Editing a Minibinder Against a Clostridium DUF2087 Protein

The starting design was an 89-residue minibinder that laid its first two helices against a DUF2087 domain-containing protein from an unclassified Clostridium. All structures and binding effects described here were predicted by computation, and none was measured.

Target sequence: MKNDYKVTEKERENVLRGCFRLEGGLKLKSFPVKEKKKIIVLEIIANEFNPSNTYSEKEINEIIKNISDDYVFIRRCLIEYGFLDRTRNGSDYWVKKR

Starting binder sequence: QRLSEEAREEARRRFEDYVYELSRAVEESSSGAEEALRVLRRRASELDERLYEVSAEEIERALERAEEARSKGGPFEAYEEAIRILESQ

Predicted structure:
């Protein structure tokens, strides 16, 4: 899994400050290029989901849309990097346990 | 009956996987393309609602045209072509 890498609190705060705006909610300014920063951004976004819930794809889209206009790419990244999982046809999404 | 809906769902997943692979290929092969790639990803997200309505055949055609563009130019051109064709519907 891409998220086996340990992230310090300071690294997380630097990414939060550098990649997000907090004006009335969590907003992504830009999706980073560096792999470690991608993992941290995706972790921050994944924390917006309730690990006790199962979501439809439309519900996932609405939550991510509040954070970024690039929601389709981010949705796919969350699956690829192992923060979310889904059924084969995309009918259900859930937070993948760590 | 249900096969038509299943075919559309399968085509949407294939499209999503294809453009994701193209996005990664652009990142790996092109420095300085970050702005242009971000614009393409935005356009792909704006297209998403339509992917629930277009037929599997329309999606497959877009993928075929994208692959032709890839052979002539590269992954950025393929990504742009896949989006452009479905935007014009």
């Amino acid at each position: 899994m891409k998220n086996d890498y340990k992230v310090t609190e300071k690294e997380r705060e630097n990414v939060l400050r550098g990649c997000f705006r907090l004006e009335g909610g969590l907003k992504l300014k830009s999706f980073p290029v560096k792999e470690k920063k991608k993992i941290i951004v995706l972790e921050i976004i994944a924390n917006e989901f309730n690990p006790s819930n199962t979501y439809s794809e439309k519900e996932i889209n609405e939550i991510i849309k509040n954070i970024s206009d690039d929601y389709v790419f981010i949705r796919r990244c969350l699956i690829e990097y192992g923060f979310l999982d889904r059924t084969r046809n995309g009918s259900d999404y859930w937070v993948k346990k760590r | 009956q249900r096969l038509s809906e299943e075919a559309r769902e399968e085509a949407r997943r294939r499209f999503e996987d294809y453009v994701y692979e193209l996005s990664r290929a652009v990142e790996e092969s092109s420095s300085g393309a970050e702005e242009a790639l971000r614009v393409l990803r935005r356009r792909a997200s704006e297209l998403d609602e339509r992917l629930y309505e277009v037929s599997a055949e329309e999606i497959e055609r877009a993928l075929e045209r994208a692959e032709e563009a890839r052979s002539k130019g590269g992954p950025f051109e393929a990504y742009e072509e896949a989006i452009r064709i479905l935007e014009s519907q």

On binder helix 1, R12 and R13 formed salt bridges with target E57, E16 with target R75 and R86, D17 with target R76, and E27 with target K38. Binder Y20 lay against target F73, R76 and E80. On helix 2, R41 and R42 rested on target D69, D70 and F73, S45 hydrogen-bonded to the backbone of target D69, Y71 and V72, and D48 and Y52 reached target R75 and E57, respectively.

Each trial edited the template, meaning the best design so far, and was compared with it.

Trial 1. S45Y with D48S scored far below the template. On binder helix 2, the small S45 had hydrogen-bonded to the target backbone, whereas tyrosine merely leaned on target D69 and D70. Serine at 48 still touched target Y71 and V72 but lost the salt bridge to R75. The binder shifted, perhaps to accommodate the ring, although either edit could have caused the decline.

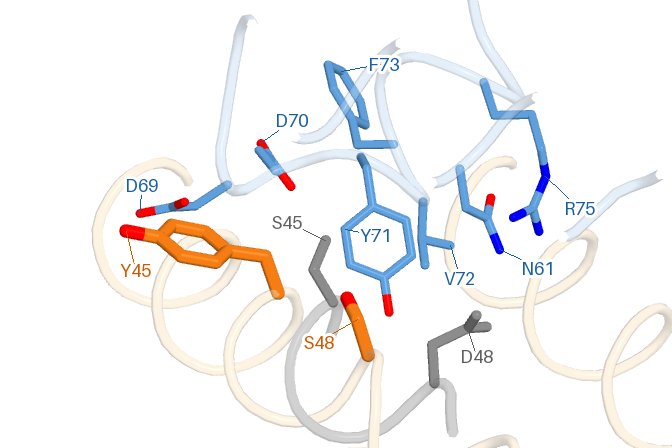
S45Y and D48S near target D69, Y71, V72 and R75, with old side chains in gray, new ones in orange and target residues in blue. Each close-up shows one of several predicted models, with close polar atoms joined by dashes; some don't hold up in repeat predictions, and the text doesn't count them.

Trial 2. R13K and E27Y, both on helix 1, scored below the template. Lysine kept the salt bridge to target E57 and added packing against R86, N89 and G90, but still held a positive charge near target R75 and R86. Tyrosine at 27 traded a salt bridge with target K38 for contact with V33, a loss that may have outweighed the new packing.

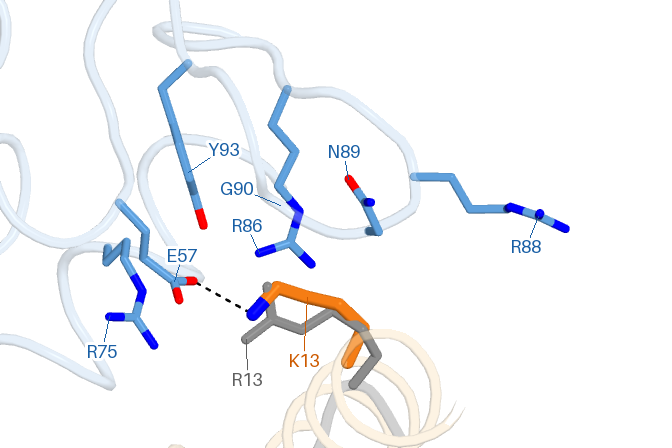
R13K beside target E57, R75, R86, N89 and G90.

Trial 3. With D48L and Y52W, the design scored far below the template. Leucine kept contact with target V72 but lost Y71 and the salt bridge to R75. Tryptophan gave up the hydrogen bond to target E57 and found no steady partner. Greasier side chains apparently did not compensate for these polar links on helix 2.

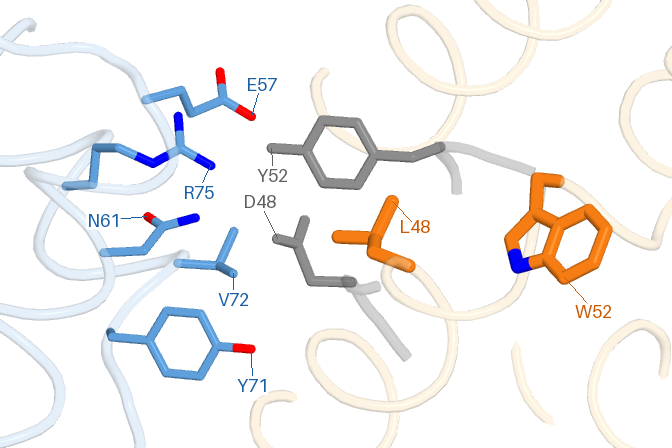
D48L and Y52W near target E57, Y71, V72 and R75.

Trial 4. R41F together with R42K scored far below the template, and the binder could not be placed reliably on the target. The two arginines had rested on target D69, D70 and F73. Phenylalanine removed a positive charge beside this acidic loop, and lysine kept one but lacked arginine's broad, flat tip. Either change might have mattered.

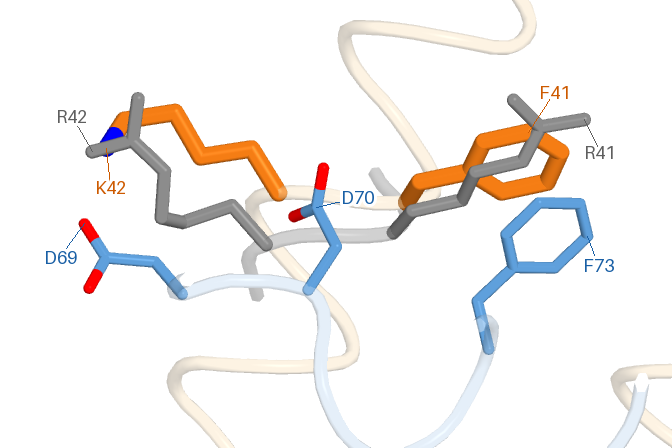
R41F and R42K with target D69, D70 and F73.

Trial 5. The helix 2 edits R38E, R42F and A44E scored far below the template, leaving the binding mode uncertain. Binder R38 had no steady contact, R42 had lain against target D69, and A44 had only grazed target V72. Removing two positive charges and adding two negative ones plausibly made this helix a poor match for the target's acidic loop.

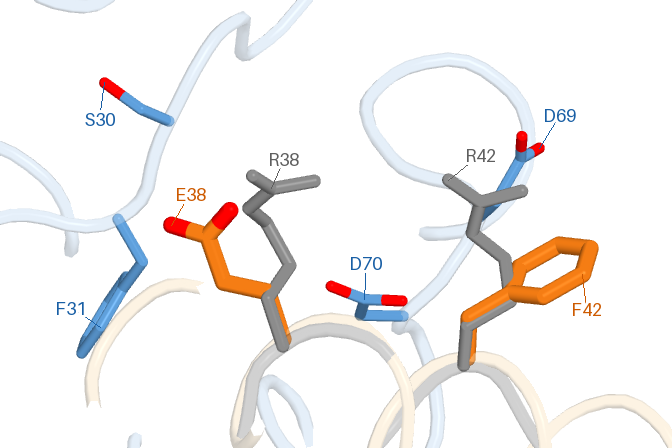
R42F and R38E near target F31, D69 and D70.

Trial 6. Two charge reversals, R24E and R41E, scored far below the template and yielded no dependable complex. Binder R24 had been close to target K38, so glutamate there might have relieved repulsion. Glutamate at 41, however, put an acid where arginine had met target D70 and F73. That was the likelier problem, though the edits were not separated.

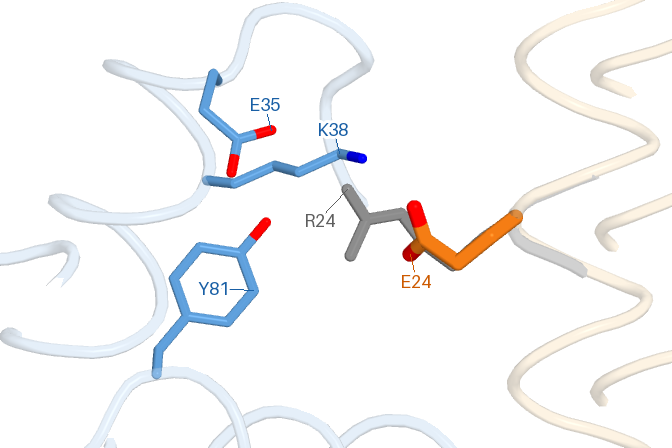
R24E near target E35, K38 and Y81, with the variant laid onto the earlier design's pose.

Trial 7. E9G, R13M and S23N, all on helix 1, scored above the template. Methionine gave up the salt bridge to target E57 and packed against R86, N89 and G90. Lysine had made the same packing contacts, but methionine brought no positive charge near target R75 and R86, which may have helped. Binder N23 settled against target F73, which serine had only brushed. Position 9 remained marginal, while neighboring binder E10 gained contact with target R88 and N89. Credit could not be divided, and all three edits entered the template.

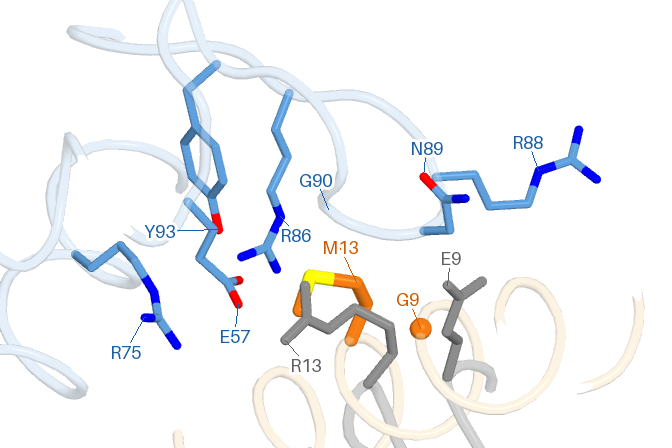
R13M and E9G near target E57, R75, R86, R88, N89 and G90.

Trial 8. The combination of M13T, E16W and D17Q scored far below the template, with no trustworthy placement of the binder. Threonine shortened the side chain that had reached target R86, N89 and G90. The other edits removed both acids that had paired with target R75, R76 and R86, probably leaving this basic patch poorly complemented.

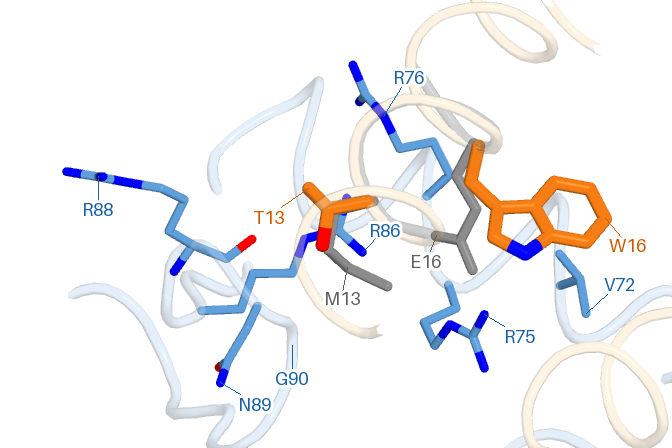
M13T and E16W among target R75, R76, R86 and N89, with the variant superposed on the earlier design's pose.

Trial 9. E16Y with L22A scored above the template. Binder E16 had bridged to target R75 and R86 but also lay near the like-charged E57. Tyrosine instead packed against target V72, R75 and R76, a reasonable fit because aromatic rings can lie along arginine side chains. Binder V19 gained contact with target F73, while Y20 lost F73 and R76 and lay against C77 and E80. Position 22 had no steady target contact before or after, making tyrosine the likelier, though unproven, cause. Both edits were carried forward.

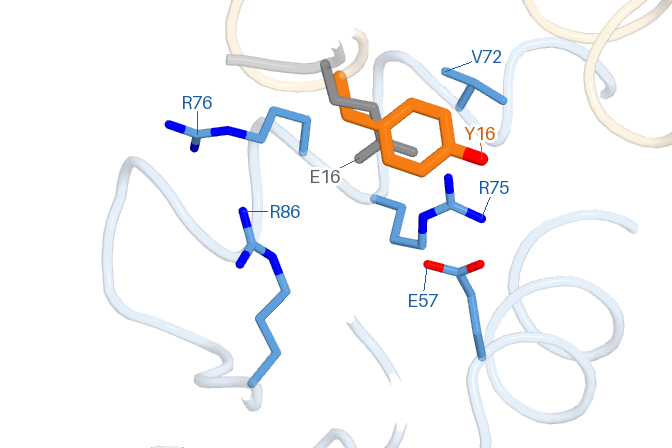
E16Y beside target E57, V72, R75, R76 and R86.

Trial 10. E6D, D17G and R41G scored far below the new template, and no clear binding mode emerged. Binder E6 had scarcely reached target R88 and N89. The glycines removed more: D17's salt bridges to target R76 and R86, and R41's packing against target D70 and F73. Glycine also tends to destabilize helices, which may have compounded those losses.

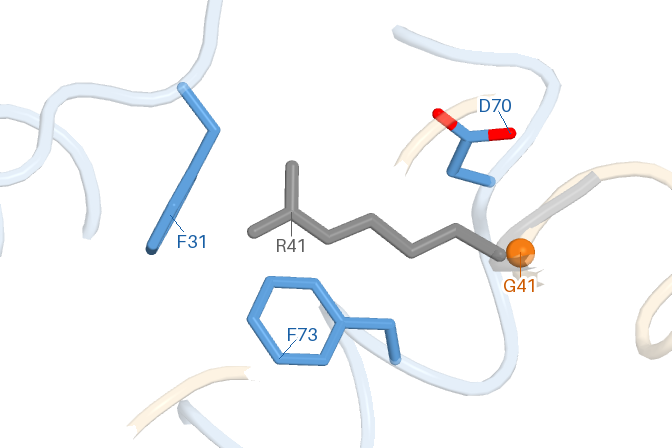
R41G near target F31, D70 and F73, with the variant laid onto the earlier design's pose.

Trial 11. Pairing E6D with Y20S gave a design that scored far below the template. Both new residues made hydrogen bonds, D6 to target N89 and S20 to target E80. Serine, however, lost the ring's packing against target C77 and E80. Binder V19 also left target F73, and binder D17 and R42 lost salt bridges to target R86 and D69. The added polar contacts apparently could not make up for these losses.

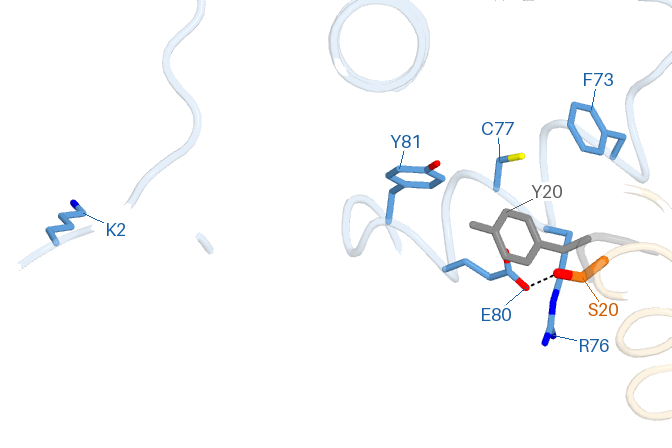
Y20S beside target F73, R76, C77 and E80.

Trial 12. Y20R and D48E scored far below the template and produced no credible docking. Arginine replaced the ring that had rested on target C77 and E80, putting a positive charge in the vicinity of target R76. Glutamate kept the charge at 48 but lengthened a side chain that had hydrogen-bonded to target Y71. Either could have upset the fit.

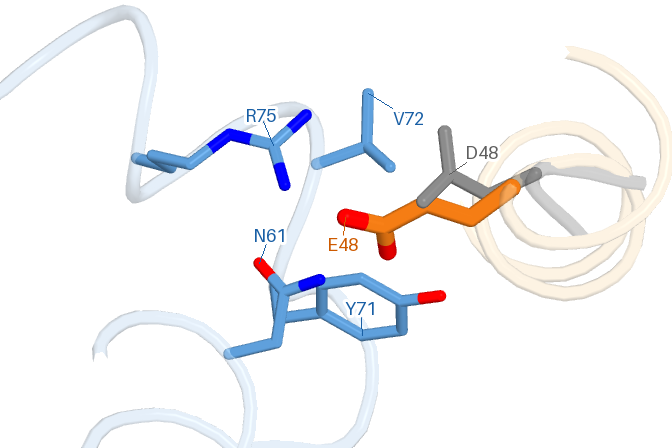
D48E near target N61, Y71, V72 and R75, with the variant superposed on the earlier design's pose.

Trial 13. The design carrying Y20W and Y52N scored far below the template. Tryptophan kept target C77 and E80 and added F73 and R76, but binder V19 lost its own contact with F73. The shorter asparagine at 52 no longer reached target E57. As in trial 3, losing that hydrogen bond accompanied a large decline, so tryptophan itself was not necessarily at fault.

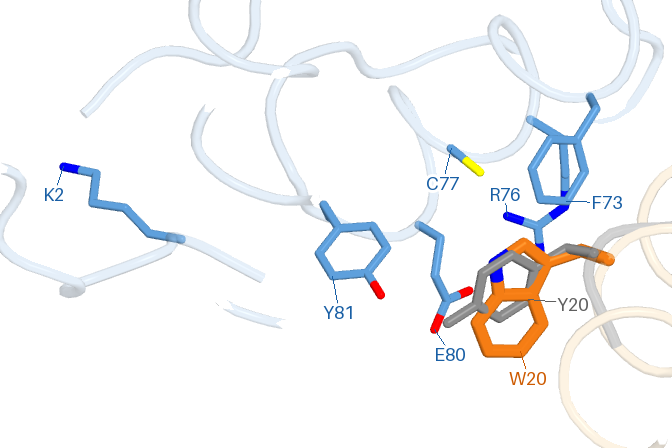
Y20W against target F73, R76, C77 and E80.

Trial 14. E10R, R24Q and A44I together scored far below the template. Arginine at 10 kept contact with target N89 but lost the packing and salt bridge with R88. Glutamine at 24 removed a like charge near target K38. Isoleucine at 44 packed against target V72, while neighboring binder S45 lost its hydrogen bonds to the backbone of target Y71 and V72. The extra bulk may have disturbed that close approach.

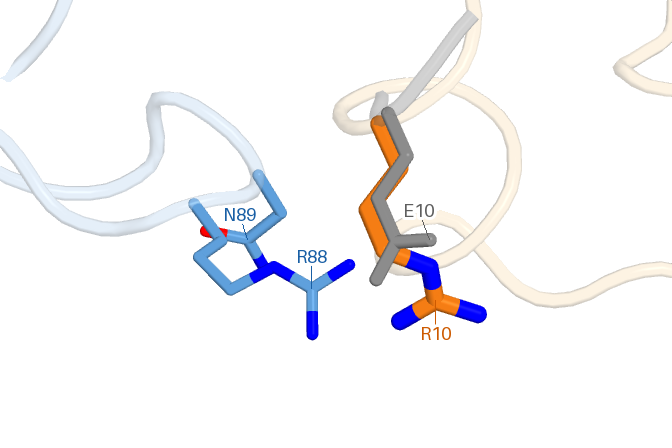
E10R beside target R88 and N89.

Trial 15. D17S, A44G and S45E scored far below the template, and the predicted placement was unreliable. Serine at 17 removed the charge that had paired with target R76 and R86, and glycine at 44 may have loosened helix 2. Glutamate at 45 put a longer, acidic side chain where a small hydroxyl had bonded to the target backbone beside D69.

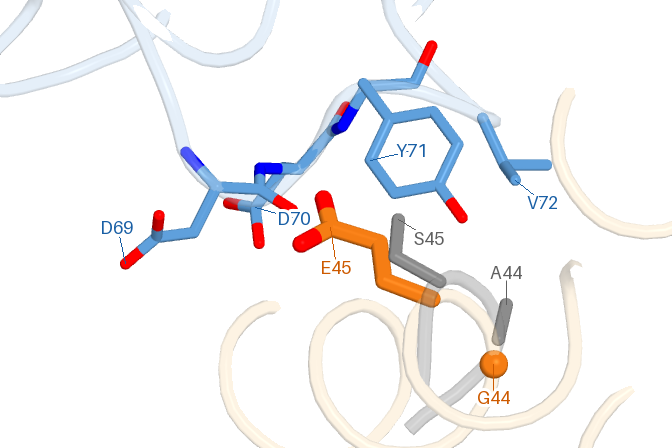
S45E and A44G near target D69, D70, Y71 and V72, with the variant laid onto the earlier design's pose.

Trial 16. E10R with D48Q scored far below the template, without a convincing complex. The charge reversal again replaced the acidic partner of target R88 with a like charge. Glutamine at 48 could still donate and accept hydrogen bonds, but was neutral and longer than the aspartate that had fitted against target Y71 and V72. Their separate effects remained unknown.

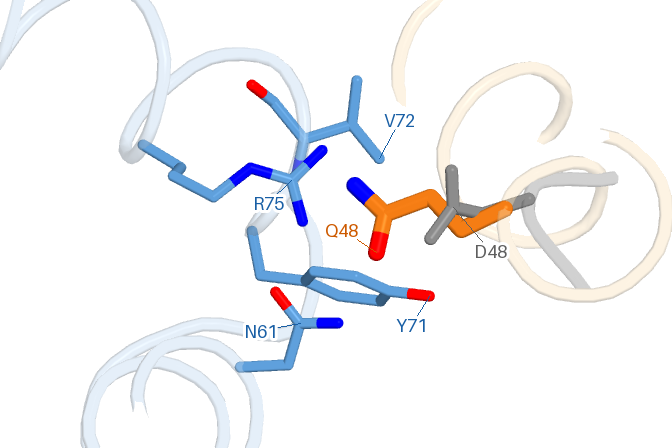
D48Q near target N61, Y71, V72 and R75, with the variant superposed on the earlier design's pose.

Trial 17. M13N, V19R and Y20N scored far below the template and left the binder's position unresolved. These helix 1 sites had supplied packing: M13 against target R86, N89 and G90, V19 against target F73, and Y20 against target C77 and E80. Two short polar side chains and a charged one probably could not cover the same surface.

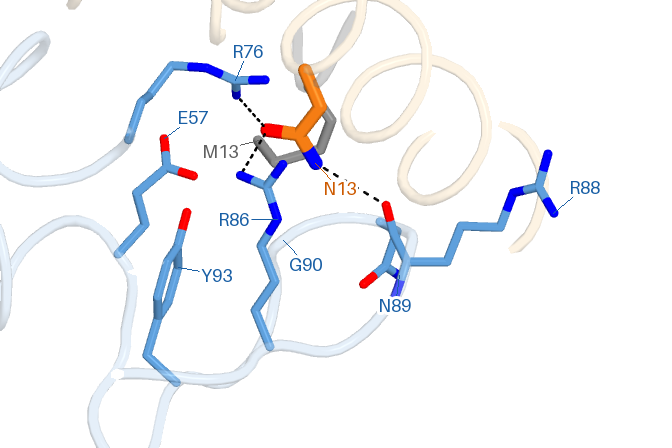
M13N beside target R86, R88, N89 and G90.

The best design overall was the one from trial 9, carrying E9G, R13M, E16Y, L22A and S23N. It scored far above the starting design, and its interface was predicted with confidence.

Final binder sequence: QRLSEEARGEARMRFYDYVYEANRAVEESSSGAEEALRVLRRRASELDERLYEVSAEEIERALERAEEARSKGGPFEAYEEAIRILESQ

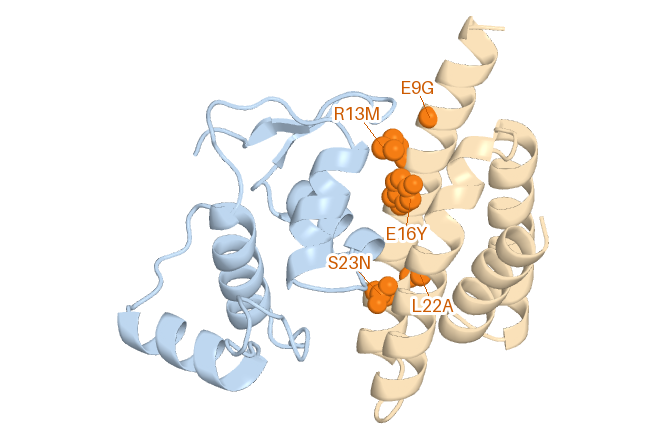
The whole final complex, with the target in pale blue, the binder in pale orange and side chains that differ from the start as orange spheres.

For this target, the predictions favored a helix 1 that combined packing with well-placed acids. Binder position 13 suited a long, neutral side chain against target R86, N89 and G90, and position 16 a tyrosine against target V72, R75 and R76. Binder V19 and N23 covered target F73, and Y20 covered target C77 and E80. Acids at binder 10, 17 and 27 paired with target R88, the R76 and R86 pair, and K38, respectively, while binder R12 paired with target E57.

On helix 2, the predictions favored the original residues: arginines at 41 and 42 beside target D69 and D70, a small residue at 44, serine at 45 against the target backbone, aspartate at 48 against target Y71 and V72, and tyrosine at 52 reaching target E57. They argued against positive charge facing the target's arginines, acids facing its D69 and D70 loop, bulk at binder 44 or 45, and short polar replacements at binder 13 or 20. Because every trial combined edits, these preferences remained inferences about individual positions.